User: A phenylalanine on a strand, beside a helix, lies at the heart of this site on the Gnk2-homologous domain of Arabidopsis thaliana cysteine-rich repeat secretory protein 8.

The target: SLATFPTSLFSSFQQTLSNKVEQLIILIASKSSLSASTPYYVKDISRVNELEGSYTLDTVVQCSPDLDPANCGVCLRLVVKGLSGCCTNARFAQFYLSKCFLKYDTTGL

The starting 87-residue minibinder: NLKAQAEAFKNIAKDPKEKEFLKNAGIRVGQGKEAKKAIEAEVKAQGKEGEAAVQELIEKKKKEMRELLAIMFGIPVSNVSFEFVDD

The predicted pose of the binder on its target:
Amino acid sequence: SLATFPTSLFSSFQQTLSNKVEQLIILIASKSSLSASTPYYVKDISRVNELEGSYTLDTVVQCSPDLDPANCGVCLRLVVKGLSGCCTNARFAQFYLSKCFLKYDTTGL
Amino acid sequence: NLKAQAEAFKNIAKDPKEKEFLKNAGIRVGQGKEAKKAIEAEVKAQGKEGEAAVQELIEKKKKEMRELLAIMFGIPVSNVSFEFVDD
């Protein structure tokens, strides 16, 4: 099958990505209380250590500035659910809905 | 197995606010080299070859992914985009 269909190259990648997005949703909520001028854009670079190997996970999330933090979280969780249904093994993906965006890249394998 | 995955995720938006987020959906996936190799192998297994046969299968698979996402989100397929991008 194609690598772009849901077959896992890393046994826990979908959970790792889901956990990362949850962390970034929390960070967005804390940042939105500090600034109105750069709402709801967060970038994170972290090293992930798995039994199958280690990699760098580069993640960007963004929400439309008209969302409150709770609705930004709802939108980003819908993105993660969509990815889990279609495309969990892609090394790079950009996924956008009308009001939010997720991009990730995996490198250093 | 794609239709089984779509059934597992259909109706993921439960209230009117969530549907507002799902009017359009788009995804770009970066697996151009690996996807192309897999498509070329599939074309060869069908007894075919050449760039035209490869491109035809790419378009078929893109359409299948758009249909999957449309079912999952409950939106028209015309509001869904799916692209393979080179990595």
């Amino acid at each position: 099958s194609l690598a772009t269909f849901p077959t896992s190259l890393f046994s826990s990648f979908q959970q790792t990505l889901s956990n990362k997005v949850e962390q970034l949703i929390i960070l967005i909520a804390s940042k939105s209380s500090l600034s109105a001028s750069t709402p709801y854009y967060v970038k994170d670079i972290s090293r992930v250590n798995e039994l199958e190997g280690s990699y760098t996970l580069d993640t960007v999330v963004q929400c439309s500035p008209d969302l409150d933090p709770a609705n930004c979280g709802v939108c980003l969780r819908l993105v993660v659910k969509g990815l889990s249904g279609c495309c969990t093994n892609a090394r790079f993906a950009q996924f956008y809905l009308s009001k939010c965006f997720l991009k990730y890249d995996t490198t250093g394998l | 197995n794609l239709k089984a995955q779509a059934e597992a995720f259909k109706n993921i938006a439960k209230d009117p606010k969530e549907k507002e987020f799902l009017k359009n959906a788009g995804i770009r996936v970066g697996q151009g080299k690996e996807a192309k190799k897999a498509i070329e192998a599939e074309v060869k297994a069908q007894g075919k070859e050449g760039e035209a046969a490869v491109q035809e299968l790419i378009e078929k698979k893109k359409k299948e992914m758009r249909e999957l996402l449309a079912i999952m989100f409950g939106i028209p397929v015309s509001n869904v985009s799916f692209e393979f991008v080179d990595d």

How do they meet?

Model: That phenylalanine, target F95, touches binder I27, L69 and F73, while binder I12, E18 and L22 gather around L78 on the target's helix. All structures and substitution effects here are computed predictions, not measurements.

User: Call the best design so far the template. Is Q5M/I12Y/M72T harmful or helpful?

Model: Neither, by prediction, so the template stays. The pose shifts, Y12 leaves target L78 and K81, and T72 trades target G82 and G85 for K81. A new salt bridge from binder E20 to target K99 may compensate.

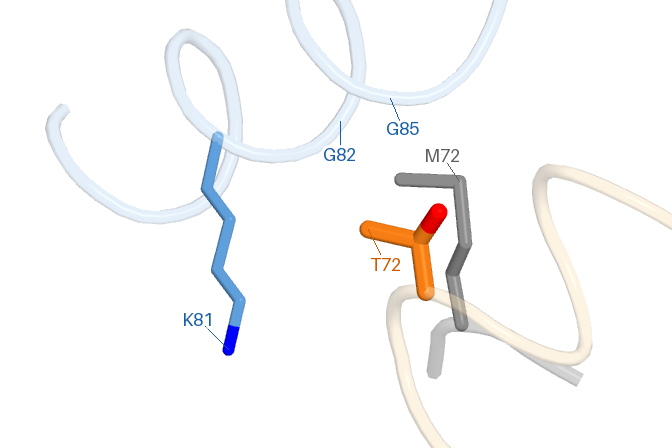
M72T near target K81, G82 and G85, with the old side chain gray, the new orange and target residues blue. These views use one predicted model apiece and draw its polar contacts as dashes; the description keeps to bonds found in a majority of the models.

User: Give a verdict on I39L: tighter, looser or the same?

Model: Slightly tighter, as modelled, and this mutant becomes the template. Neither side chain, in the binder's third helix, touches the target steadily, so contacts don't explain the gain.

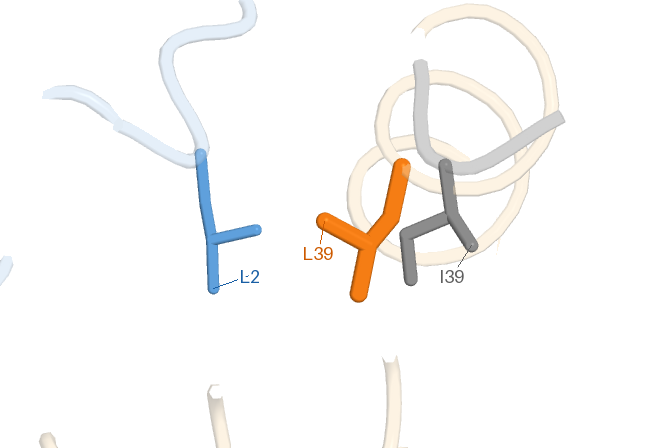
I39L near target L2, with the old binder laid onto the new pose.

User: Would K62F hurt binding?

Model: No real effect is expected, and it isn't kept. Neither lysine nor phenylalanine makes lasting target contact from this spot in the fourth helix.

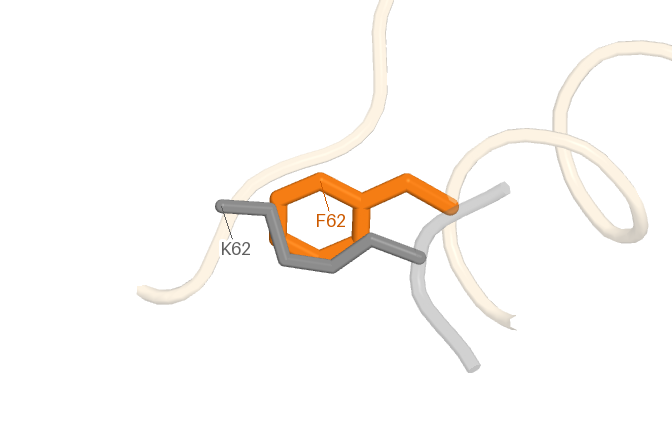
K62F, with no target residue close enough to draw.

User: Does V85I improve on the template?

Model: No, predicted binding is on a par, so valine stays. The larger loop residue keeps target F92 and also reaches Q94, to no evident benefit.

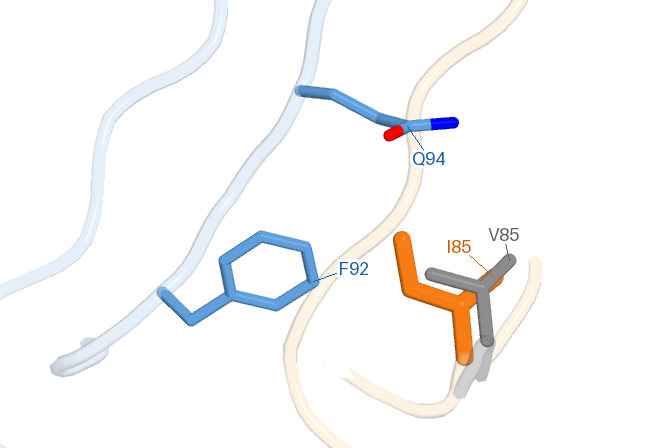
V85I beside target F92 and Q94.

User: Would Q5E/Q31Y/M72Q be worth keeping?

Model: No, predicted binding probably declines. The pose shifts and Y31 adds target F5, but E5 loses a hydrogen bond to target G85. Polar Q72 leaves target G82, G85 and C86 for K81, perhaps giving up useful nonpolar packing.

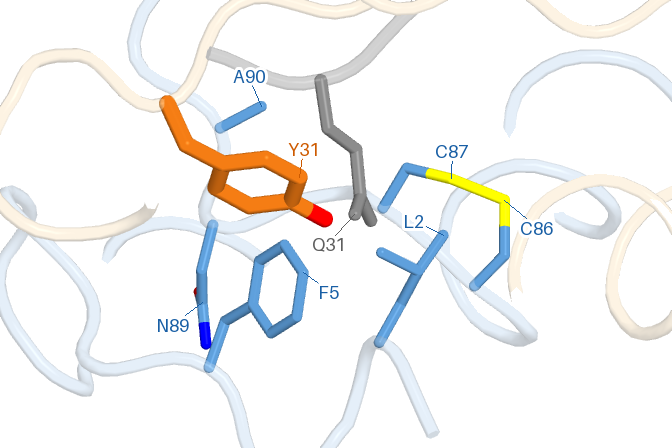
Q31Y near target F5 and A90, with the old binder overlaid.

User: Is G26Q/E34A/A38E harmful or helpful?

Model: Helpful, the prediction says, and all three enter the template. In a binder loop, glycine only grazes the target, whereas Q26 hydrogen-bonds to target S98 through its backbone, possibly because the loop is less flexible. Third-helix positions 34 and 38 remain in faint contact. No single substitution can take the credit.

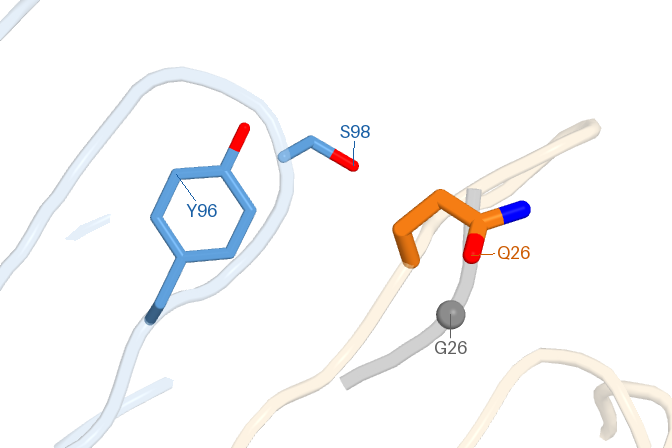
G26Q beside target Y96 and S98.

User: Your verdict on F21Y: tighter, looser or the same?

Model: The same, as computed, so phenylalanine stays. Both rings reach from the second helix to target V74, C75 and L97. Tyrosine swaps target L67 for L78 and hydrogen-bonds to the K99 backbone, which may only repay the cost of shedding water.

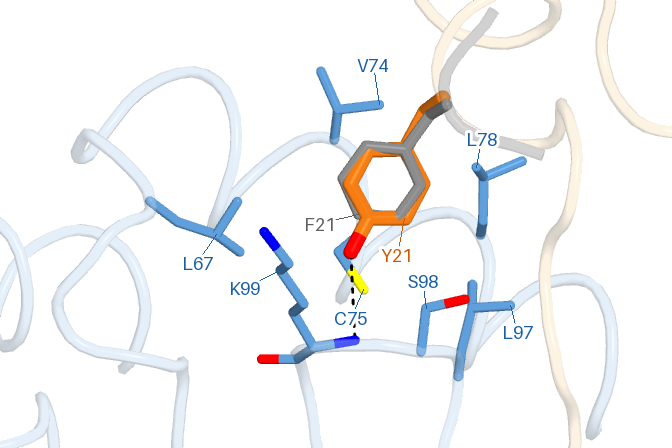
F21Y among target L67, V74, C75, L78, L97 and K99.

User: Would I12L/E18D/L68S hurt binding?

Model: Yes, it's predicted to hurt badly, and is dropped. The shorter D18, in the second helix, loses target L78 and a salt bridge to K81. S68 lets go of target C86, and L12 slides from target K81 toward V74 as the pose shifts. Weakening both ends of the grip on that helix may explain it.

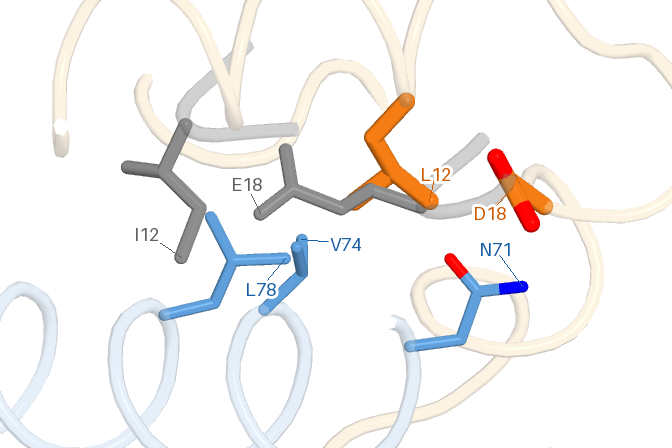
I12L/E18D near target N71, V74 and L78, with the old binder overlaid.

User: Does I12Q/G30S/E38T improve on the template?

Model: No, modelled binding probably declines, so the template stands. Polar Q12 loses target L78 and K81, and T38 loses a light touch on target L2 and T4. In the first strand, S30 retains the backbone bond to target Q94.

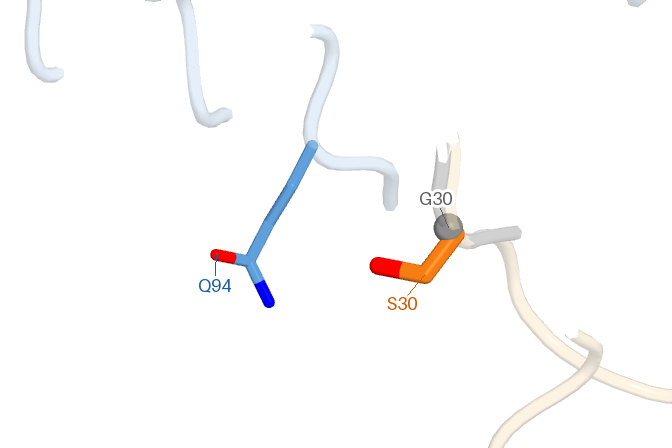
G30S beside target Q94.

User: Would I12Q/D87A be worth adopting?

Model: Not especially; predicted binding barely changes. The binder's last residue still rests on target F92 as alanine. Q12 again loses its contacts, hinting that the previous mutant's probable decline involves G30S or E38T.

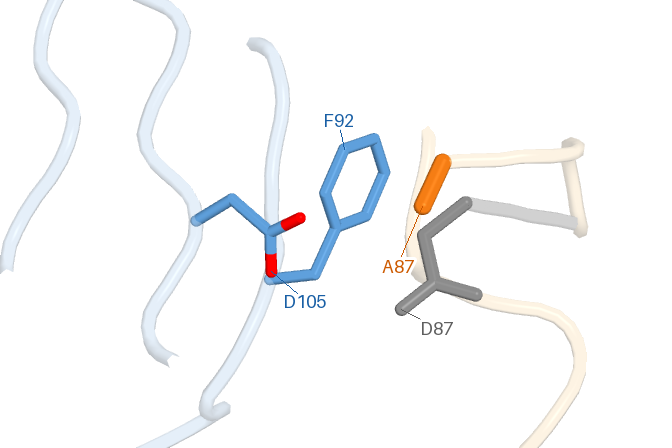
D87A near target F92 and D105.

User: Is E18D/Q31Y harmful or helpful?

Model: Harmful, by prediction, so it's left out. The binder takes a different pose, with D18 pairing with target K99 instead of K81 and leaving L78. Y31 gains target F5 and a bond to the C87 backbone, but these may come at the original fit's expense.

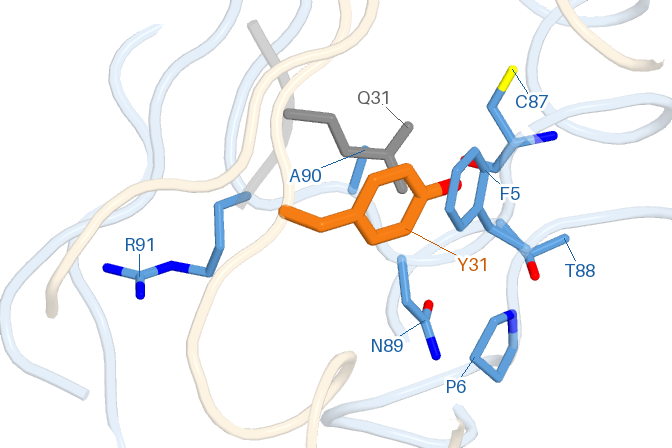
Q31Y near target F5, C87 and A90, with the old binder overlaid.

User: Tighter, looser or the same with K17S/E18V/I27L?

Model: Looser, as modelled, and the template stays. S17 loses target V74, while V18 cannot form the salt bridge and only brushes the target helix. In the shifted pose, strand residue L27 keeps target F95 but exchanges L97 for L83 and C87. Any of these could contribute.

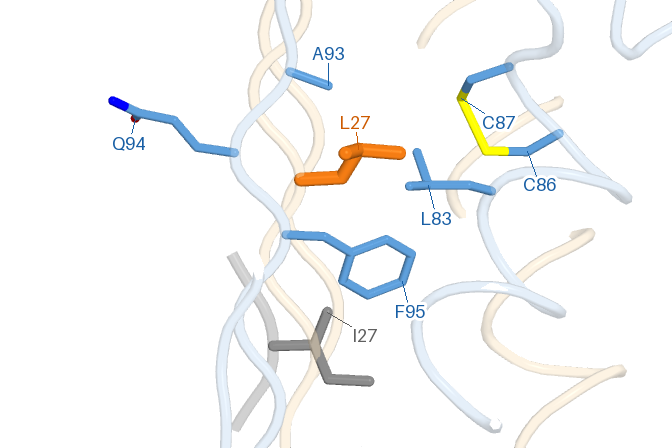
I27L near target L83, C87 and F95, with the old binder overlaid.

User: Would E18M/Q31I/D87K hurt binding?

Model: No, little effect is predicted, and it isn't adopted. The pose shifts, I31 moves to target F5, and K87 pairs with target D105 while approaching like-charged R91. M18 loses the salt bridge yet covers target V74 and L78, so packing by a long side chain may stand in for charge.

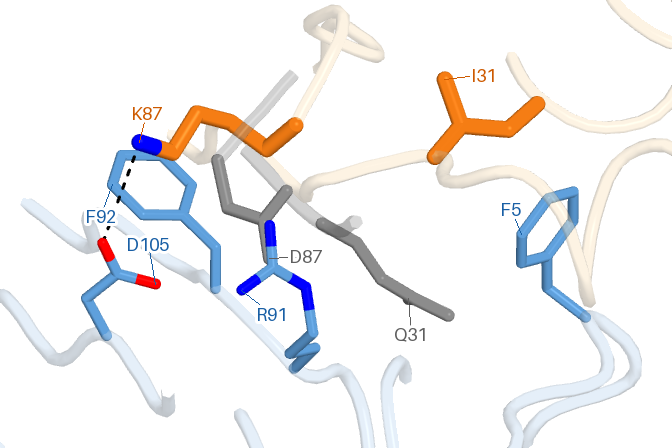
Q31I/D87K near target F5, R91, F92 and D105, with the old binder overlaid.

User: Does I12N/E18F bind better than the template?

Model: No, computed binding declines, so it's set aside. N12 loses its contacts and the pose shifts. F18 touches target V74 and L78 as methionine does, so that packing alone seems insufficient. The rigid ring may fit less easily, though its effect isn't isolated.

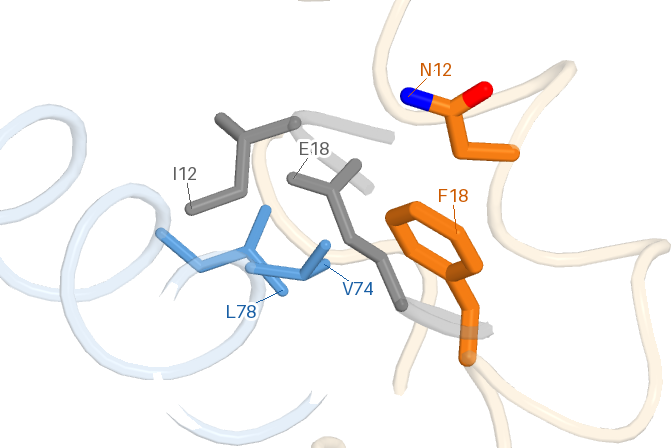
I12N/E18F near target V74 and L78, with the old binder overlaid.

User: Would G30Y/L68Q be worth keeping?

Model: Yes, predicted binding improves, making this the template. Y30 keeps the backbone bond to target Q94 and lays a ring across Q94 and Y96, which glycine cannot do. In the fourth helix, Q68 trades packing on target C86 for contact with G85 and a hydrogen bond to its backbone. Either substitution, or both, could be responsible.

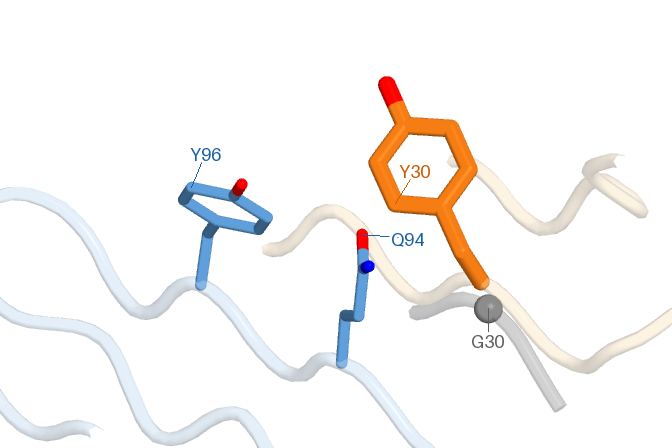
G30Y beside target Q94 and Y96.

User: Is I27L/E38S/D87Y harmful or helpful?

Model: Harmful, as predicted, and it isn't kept. L27 loses target F95, and short S38 gives up glutamate's hydrogen bonds to target S1, L2 and A3. Y87 bonds to the backbone of target L2 and A3 instead, apparently without making up the loss.

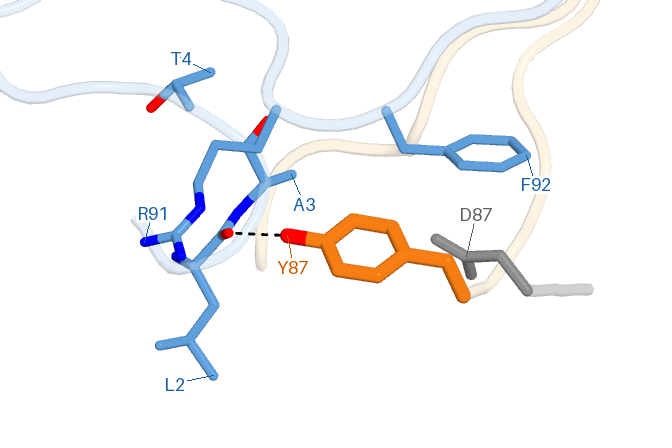
D87Y near target L2, A3 and F92.

User: And Q26R: tighter, looser or the same?

Model: The same, by prediction, so glutamine stays. Arginine makes the same bonds to target S98, as expected when the binder's backbone supplies them.

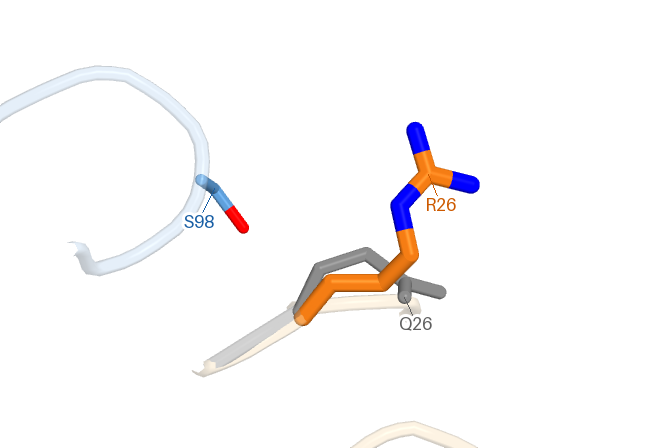
Q26R beside target S98.

User: Which design is best overall?

Model: The one carrying G26Q/G30Y/E34A/A38E/I39L/L68Q. It is predicted to bind far better than the start, with a confidently modelled interface.

Its sequence: NLKAQAEAFKNIAKDPKEKEFLKNAQIRVYQGKAAKKELEAEVKAQGKEGEAAVQELIEKKKKEMREQLAIMFGIPVSNVSFEFVDD

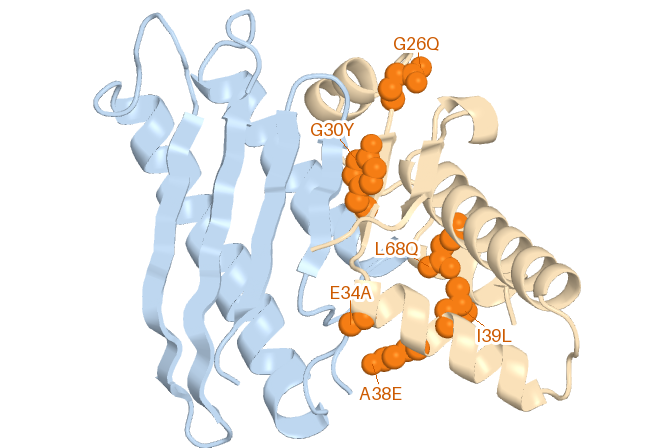
The final complex, target pale blue and binder pale orange, with side chains that differ from the start as orange spheres.

User: What does this target want from a binder?

Model: The predictions favor a nonpolar core, with binder F21, L22, I27, L69 and F73 covering the patch around target L78, F95 and L97. Alongside it, binder positions 26, 28 and 30 pair backbones with target S98, Y96 and Q94. Glutamine or arginine serves at 26, and tyrosine at 30 adds packing.

At the edges they favor long polar side chains: E18 against target K81, E38 at the target's N-terminal end, and Q68 at target G85. Much of this rests on grouped substitutions, and binder I12 appears replaceable despite its contacts.

With the same caution, they disfavor aspartate, valine or phenylalanine at binder position 18, leucine at 27, tyrosine at 31, and serine at 38 or 68. Several of those mutants gain contacts while displacing the binder, so new contacts alone are a poor guide.